# Shaping a nanobody against a bacterial anti-sigma factor antagonist

An arginine on a helix, flanked by leucines, marked the site on this bacterial anti-sigma factor antagonist. The binder was a nanobody, numbered here sequentially along its chain.

Target: MEVTTENENGTLIARAGGRIDGTNAAEFENAMQTAIGGTEGAVVLDCEELSYISSAGLRAILRIAKDLNRRAVKFVLCSLSDPIREVFQISGFDKIINIHANRSGAVSAVAS

Starting nanobody: EVQLVESGGGLVQAGGSLRLSCVASGITISGYLMAWYRQPPGNERDWVATIVDVFTMYADSVKGRFTVSRDNAKNTLYLQMNSLEPEDTATYYCWDMKHNIWGQGTLVTVSS

The predicted pose of the binder on its target:
Amino acid sequence: MEVTTENENGTLIARAGGRIDGTNAAEFENAMQTAIGGTEGAVVLDCEELSYISSAGLRAILRIAKDLNRRAVKFVLCSLSDPIREVFQISGFDKIINIHANRSGAVSAVAS
Amino acid sequence: EVQLVESGGGLVQAGGSLRLSCVASGITISGYLMAWYRQPPGNERDWVATIVDVFTMYADSVKGRFTVSRDNAKNTLYLQMNSLEPEDTATYYCWDMKHNIWGQGTLVTVSS
């Protein structure tokens, strides 16, 4: 599991790769919080390289979303593979967190 | 063998309340992501509520009226439904993310 970051015109792009499960969900959450820091701009979590997510991983994403909402920071996901998108759909997460097909759509959505 | 059994459905007048139960066997439900869905007559299953650890999420149509909870000692997931409306008429299902299993459902009918 790896988290990398870049800044696109004031928007933080975090890319999550590999697997997020009970063994590394806390590490993932900590890496995200470190990258987010005190950002005032939006946050996009790019899931193009994400191959698996467990209940623990979904819990970590929910904590991040609630924290960013509390700070009035926009948070969206993008580029879910079909298996991961199905998990988000079945669990109801797609009704709570905005998910876009690709990075460009996600960045456009939070810029407005 | 992992099994989910819903109960508590029935006929209730609009404005009434019901509490649905989903008893799990073969797993311990604490810590796992679980959800309630409903299928209105002649329609597809709609997401109702999700619980993961202490976090809960609700569809907009039921927030403020429905409460999902669990009792670890009884290995049971609950859905408390208040201020019921005819539009809540559906077969209600519980779902376990880890094993991707559904119960057989319990019918709720809300009369006007």

Every structure and outcome below is a computed view of the interface, and none was measured in a laboratory.

The nanobody's CDR2 initially lay against that arginine, target R59, and reached target L62, F93 and I96. CDR1, CDR3 and framework residues covered the area around target S55, L58, I90 and S91. Each step made replacements in the current lead, the best design so far.

## Step 1: T50A/V52L/W95Q

Binder T50 hydrogen-bonded to the backbone of target S91, V52 rested against target R59, and W95 covered target I90 and S91. The binder with T50A/V52L/W95Q was predicted to bind far less avidly than the starting design. No reliable pose emerged. Losing a hydroxyl and a large ring could both have mattered, but their effects were not separated.

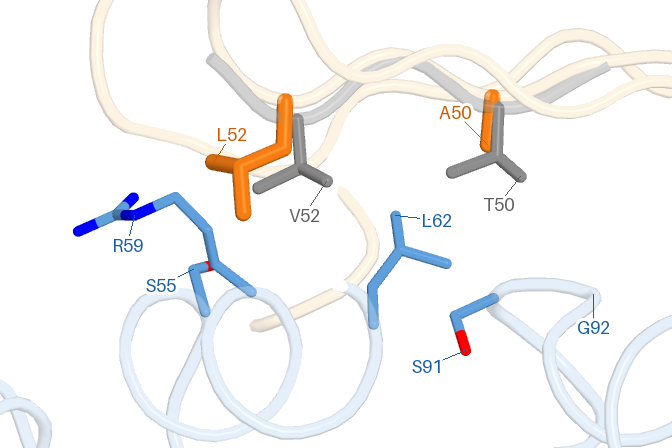
V52L and T50A overlaid on the earlier pose near target S55, R59 and S91, with old side chains gray, new ones orange and target residues blue. Dashes in these pictures mark polar contacts in a single prediction; some don't hold up in repeat predictions, and the text doesn't count them.

## Step 2: L33N/M57Q/W95I

Binder L33 touched target L58 and S91, and its backbone bonded to target S55. M57 met target L62, F93 and I96, while W95 lay on target I90 and S91. Together, these replacements greatly impaired predicted binding. The variant could not be placed with confidence, perhaps because two polar amides suited these oily surfaces poorly.

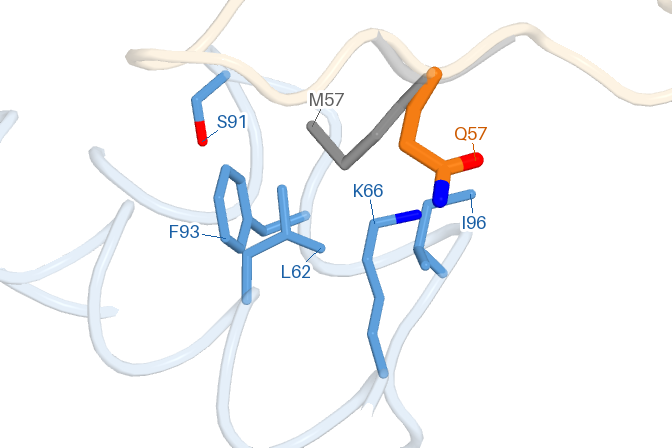
M57Q overlaid on the earlier pose near target L62, F93 and I96.

## Step 3: T28D/V52T/M57K

Binder T28 had no lasting contact, V52 touched target R59, and M57 occupied the target's L62, F93 and I96 patch. With all three replaced, binding was expected to decrease sharply. The pose was uncertain. Burying a charged lysine among hydrophobic residues was one plausible cost.

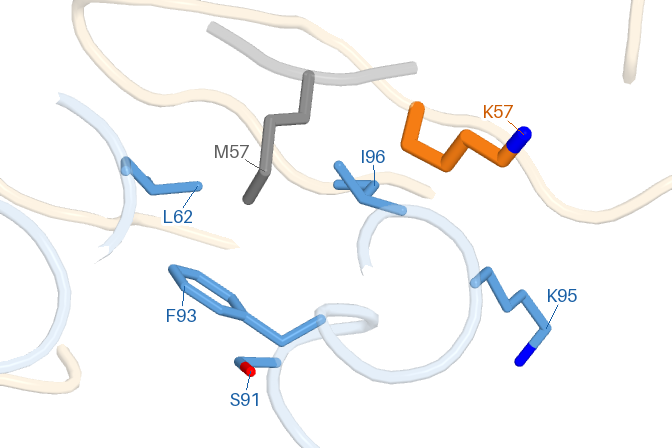
M57K beside target L62, F93 and I96.

## Step 4: L33R/V52R/W95G

Binder L33, V52 and W95 supplied nonpolar contacts to target L58, R59 and I90, respectively. Per the model, binding moved steeply downward, and no dependable pose remained. The new arginines may have been repelled by target R59, while glycine offered no side chain to cover target I90.

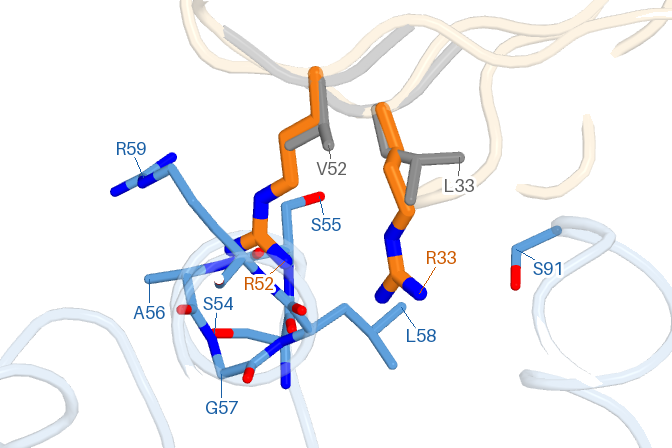
L33R and V52R overlaid on the earlier pose near target S55, L58 and R59.

## Step 5: G31E/T50I/D53E

Binder G31 grazed target S55 and R59, T50 bonded to target S91, and D53 leaned on target R59. The combination was a large predicted loss for binding, with the complex left unresolved. Isoleucine lacks threonine's hydrogen-bonding hydroxyl, although either glutamate could also have contributed.

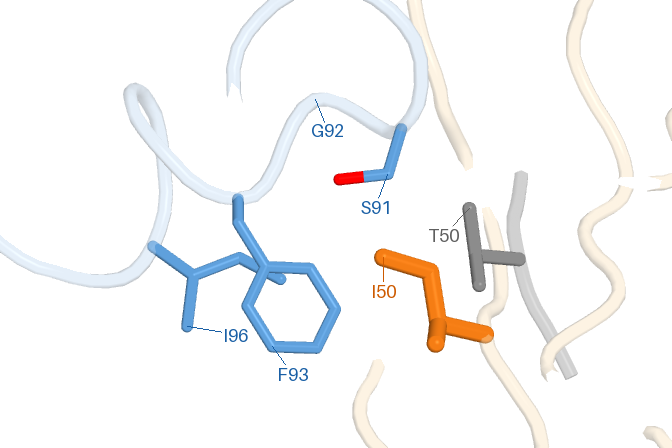
T50I beside target S91, G92 and F93.

## Step 6: M57A

Binder M57 spanned target L62, F93 and I96. Computationally, the alanine variant bound unfavorably compared with the current lead. Its placement was uncertain, but this single replacement suggested that a methyl group was too small to fill the patch.

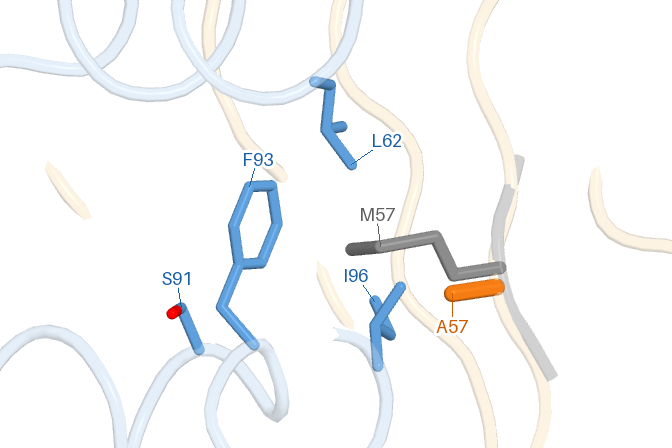
M57A beside target L62, F93 and I96.

## Step 7: L33H/D53E/W95R

Binder L33 contacted target S55, L58 and S91, D53 met target R59, and W95 covered target I90 and S91. The variant was predicted to bind much less avidly than the current lead. It had no trustworthy pose. Histidine and arginine may have been too polar for the surfaces around target L58 and I90.

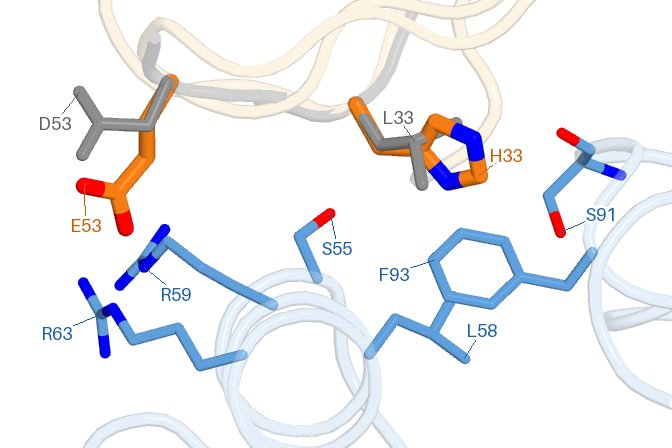
L33H and D53E overlaid on the earlier pose near target L58, R59 and S91.

## Step 8: V52Q/F55Y/W95Y

Binder V52 touched target R59, F55 stretched along target R59, L62, R63 and K66, and W95 sat on target I90 and S91. The set severely impaired modelled binding. With three changes and no credible pose, the cause could not be assigned.

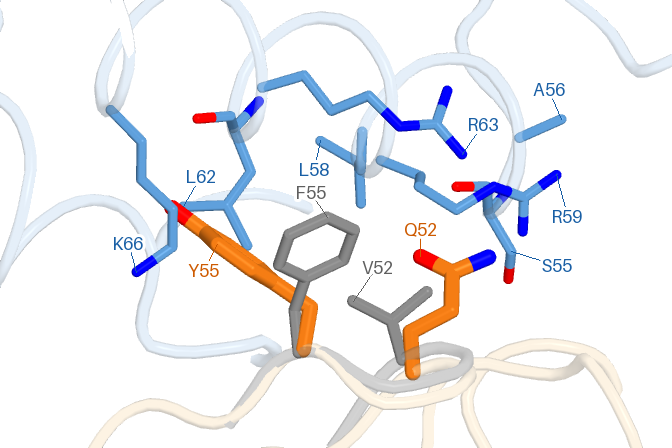
F55Y and V52Q overlaid on the earlier pose near target R59, L62, R63 and K66.

## Step 9: L33M/F55K/W95F

Binder L33 lay against target L58, F55 along the helix from target R59 to K66, and W95 against target I90. Binding was expected to fall far below that of the current lead. No pose was convincing. Lysine would have faced three positive target residues, though the two more conservative replacements might also have disturbed the fit.

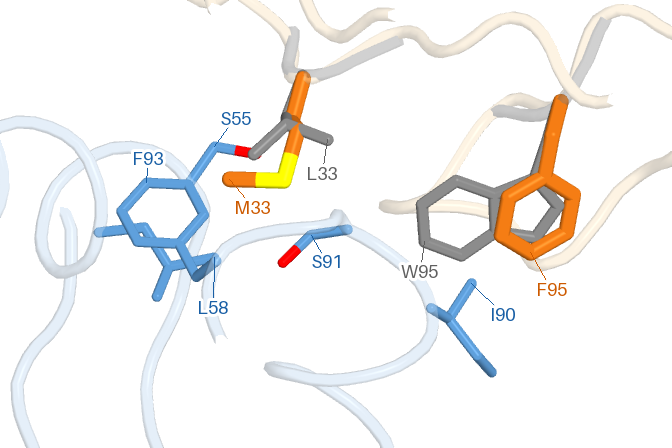
L33M and W95F overlaid on the earlier pose near target L58, I90 and S91.

## Step 10: F55Y

The ring of binder F55 contacted target R59, L62, R63 and K66. Per the model, binding moved upward, and F55Y entered the current lead. Tyrosine kept those contacts and added a hydrogen bond to target R63, the likely source of the gain. The loss in step 8 therefore probably came from the accompanying replacements.

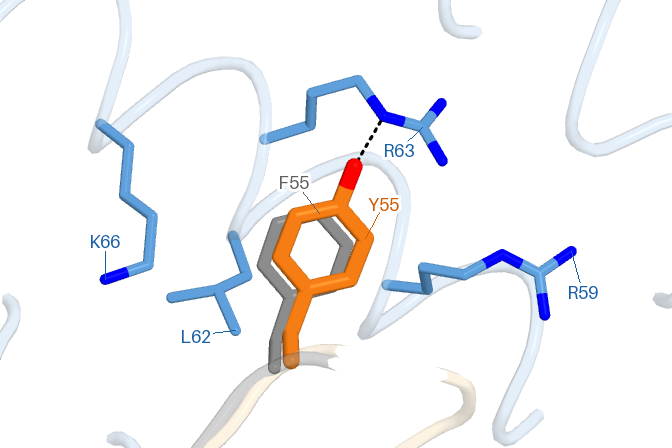
F55Y beside target R59, L62, R63 and K66.

## Step 11: T50H/W95Y

Binder T50 bonded to the backbone of target S91, while W95 covered that serine and target I90. The pair was a large predicted loss, and the pose became unreliable. Histidine may have crowded the space threonine occupied, or tyrosine may have covered less surface than tryptophan.

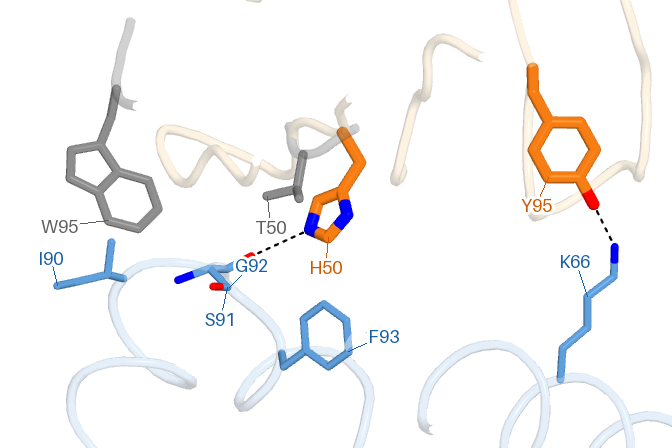
T50H and W95Y beside target I90, S91 and G92.

## Step 12: D53F

Binder D53 rested against target R59. Computationally, the phenylalanine variant bound unfavorably compared with the current lead. The ring still touched R59 but found no additional partner. Removing a negative charge near the arginine may have outweighed any benefit from packing in this background.

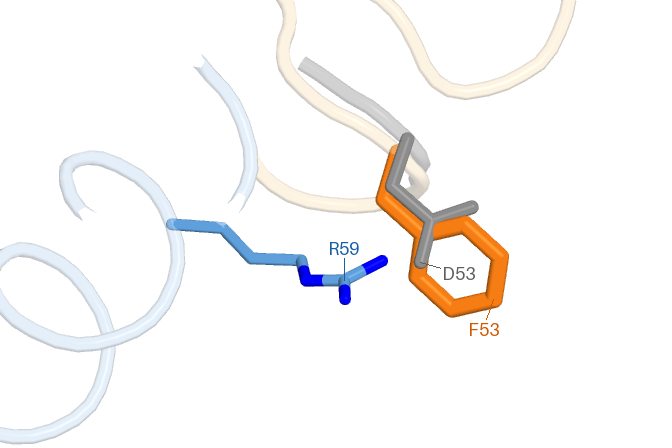
D53F beside target R59.

## Step 13: V52T

In the current lead, binder V52 contacted target S55 and R59. The binder with V52T was predicted to bind far less avidly, and its pose was doubtful. Threonine nearly matches valine in shape, so exchanging a methyl for a hydroxyl pointed to a need for nonpolar character here. This replacement could also have accounted for much of the loss in step 3.

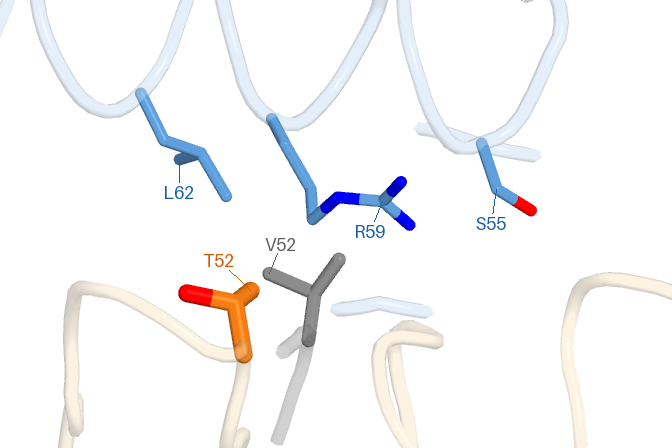
V52T beside target S55, R59 and L62.

## Step 14: Y32H/Y55L

Binder Y32 only brushed target S55, while Y55 lay along target R59, L62, R63 and K66 and hydrogen-bonded to R63. The pair greatly improved predicted binding and became the current lead.

H32 made no persistent contact, and L55 touched target L62 and R63 without the hydrogen bond. The backbone of binder T56 now bonded to target K66. Binder W47 gained contact with target I96, and M57 with target G92, while L33 lost its bond to target S55. The smaller leucine may have let CDR2 settle closer, but neither replacement was tested alone.

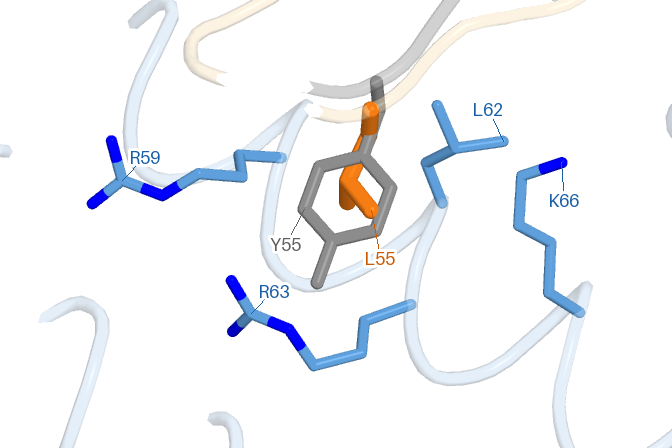
Y55L beside target R59, L62, R63 and K66.

## Step 15: D53F/V54E/M57I

Binder D53 touched target R59, V54 had no regular partner, and M57 met target L62, G92, F93 and I96. Binding was expected to increase, and all three replacements were carried forward.

F53 spread across target S55, A56 and R59, E54 formed salt bridges with target R59 and R63, and I57 retained target L62, F93 and I96. Binder L33 regained its bond to target S55 and reached target F93. Binder W47 bonded to the backbone of target S91, while W102 left target I90. In contrast to step 12, a neighboring glutamate may have supplied the charge that D53F removed, although the individual contributions remained unknown.

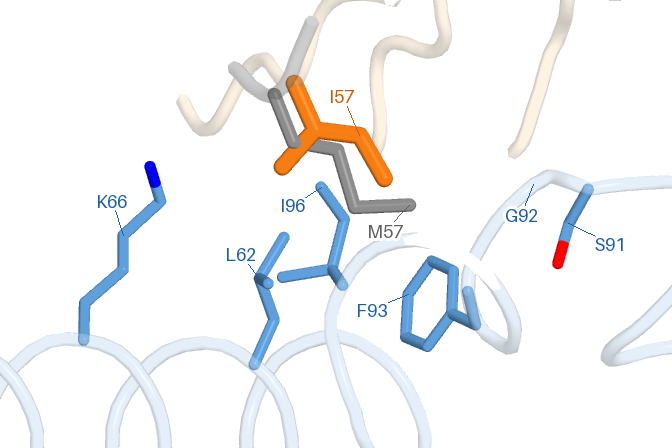
M57I beside target L62, G92, F93 and I96.

## Step 16: F53I

Binder F53 covered target S55, A56 and R59. Per the model, binding moved downward. Isoleucine kept only R59, and binder E54 gained packing against that arginine but lost its salt bridge to target R63. The broad ring probably both covered more surface and helped position the glutamate.

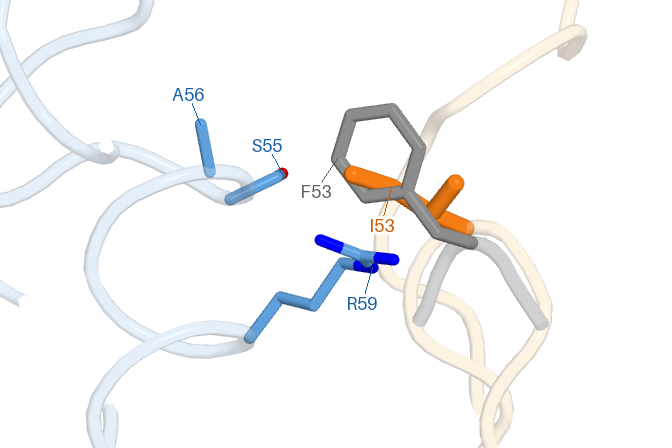
F53I beside target S55, A56 and R59.

## Step 17: I57Y

Binder I57 sat against target L62, F93 and I96. I57Y was a predicted loss for binding. Tyrosine reached the same residues, and binder T50 and W102 gained contacts with target F93 and I90, respectively. However, binder V52 lost target R59, L55 lost target R63, and T56 lost its bond to target K66. The bulkier ring may have pushed CDR2 away from the helix.

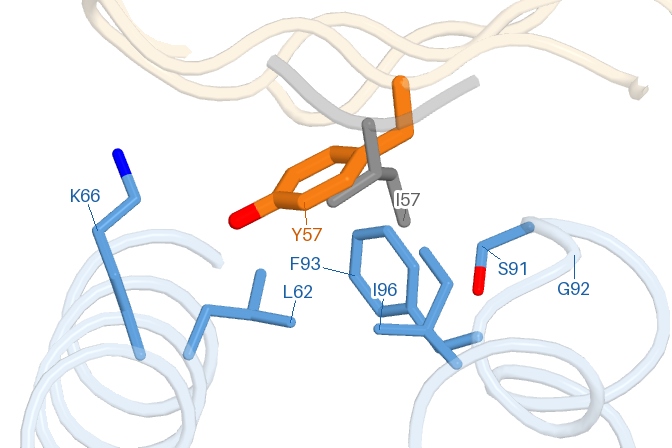
I57Y beside target L62, K66, F93 and I96.

## What this target wanted from a binder

The best design came from step 15 and carried Y32H/D53F/V54E/F55L/M57I relative to the start. It was predicted to bind far better, with a confidently modelled interface.

Final nanobody: EVQLVESGGGLVQAGGSLRLSCVASGITISGHLMAWYRQPPGNERDWVATIVFELTIYADSVKGRFTVSRDNAKNTLYLQMNSLEPEDTATYYCWDMKHNIWGQGTLVTVSS

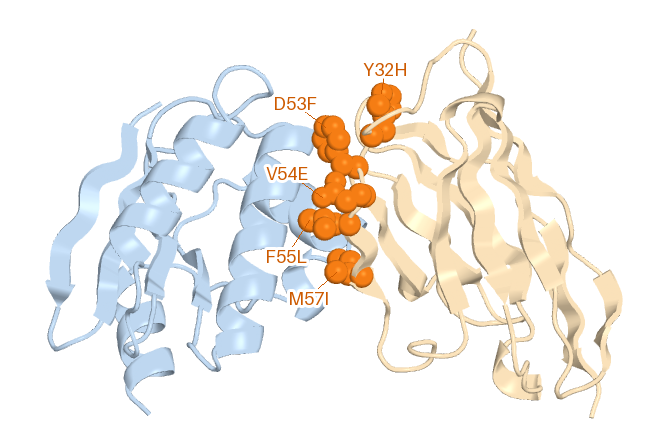
The final complex, with the target pale blue, the binder pale orange and side chains that differ from the start shown as orange spheres.

The predictions favored a medium-sized hydrophobic side chain at binder position 57, against target L62, F93 and I96, and nonpolar valine at 52, against target S55 and R59. Along the target's basic helix, they favored an aromatic ring at binder 53 together with glutamate at 54, which bridged target R59 and R63. Leucine at binder 55 accompanied a backbone bond from T56 to target K66.

Binder L33, T50 and W95 held the region around target L58, I90 and S91, supported by Y37, W47 and M97. Every variant altering one of those first three fared far worse in the predictions, though always with other replacements present.

The predictions argued against a hydroxyl at binder 52, a very small or bulky side chain at 57, and removing the acid at 53 on its own. Less directly, they discouraged polar groups against the hydrophobic patches and positive charges facing the target's arginines.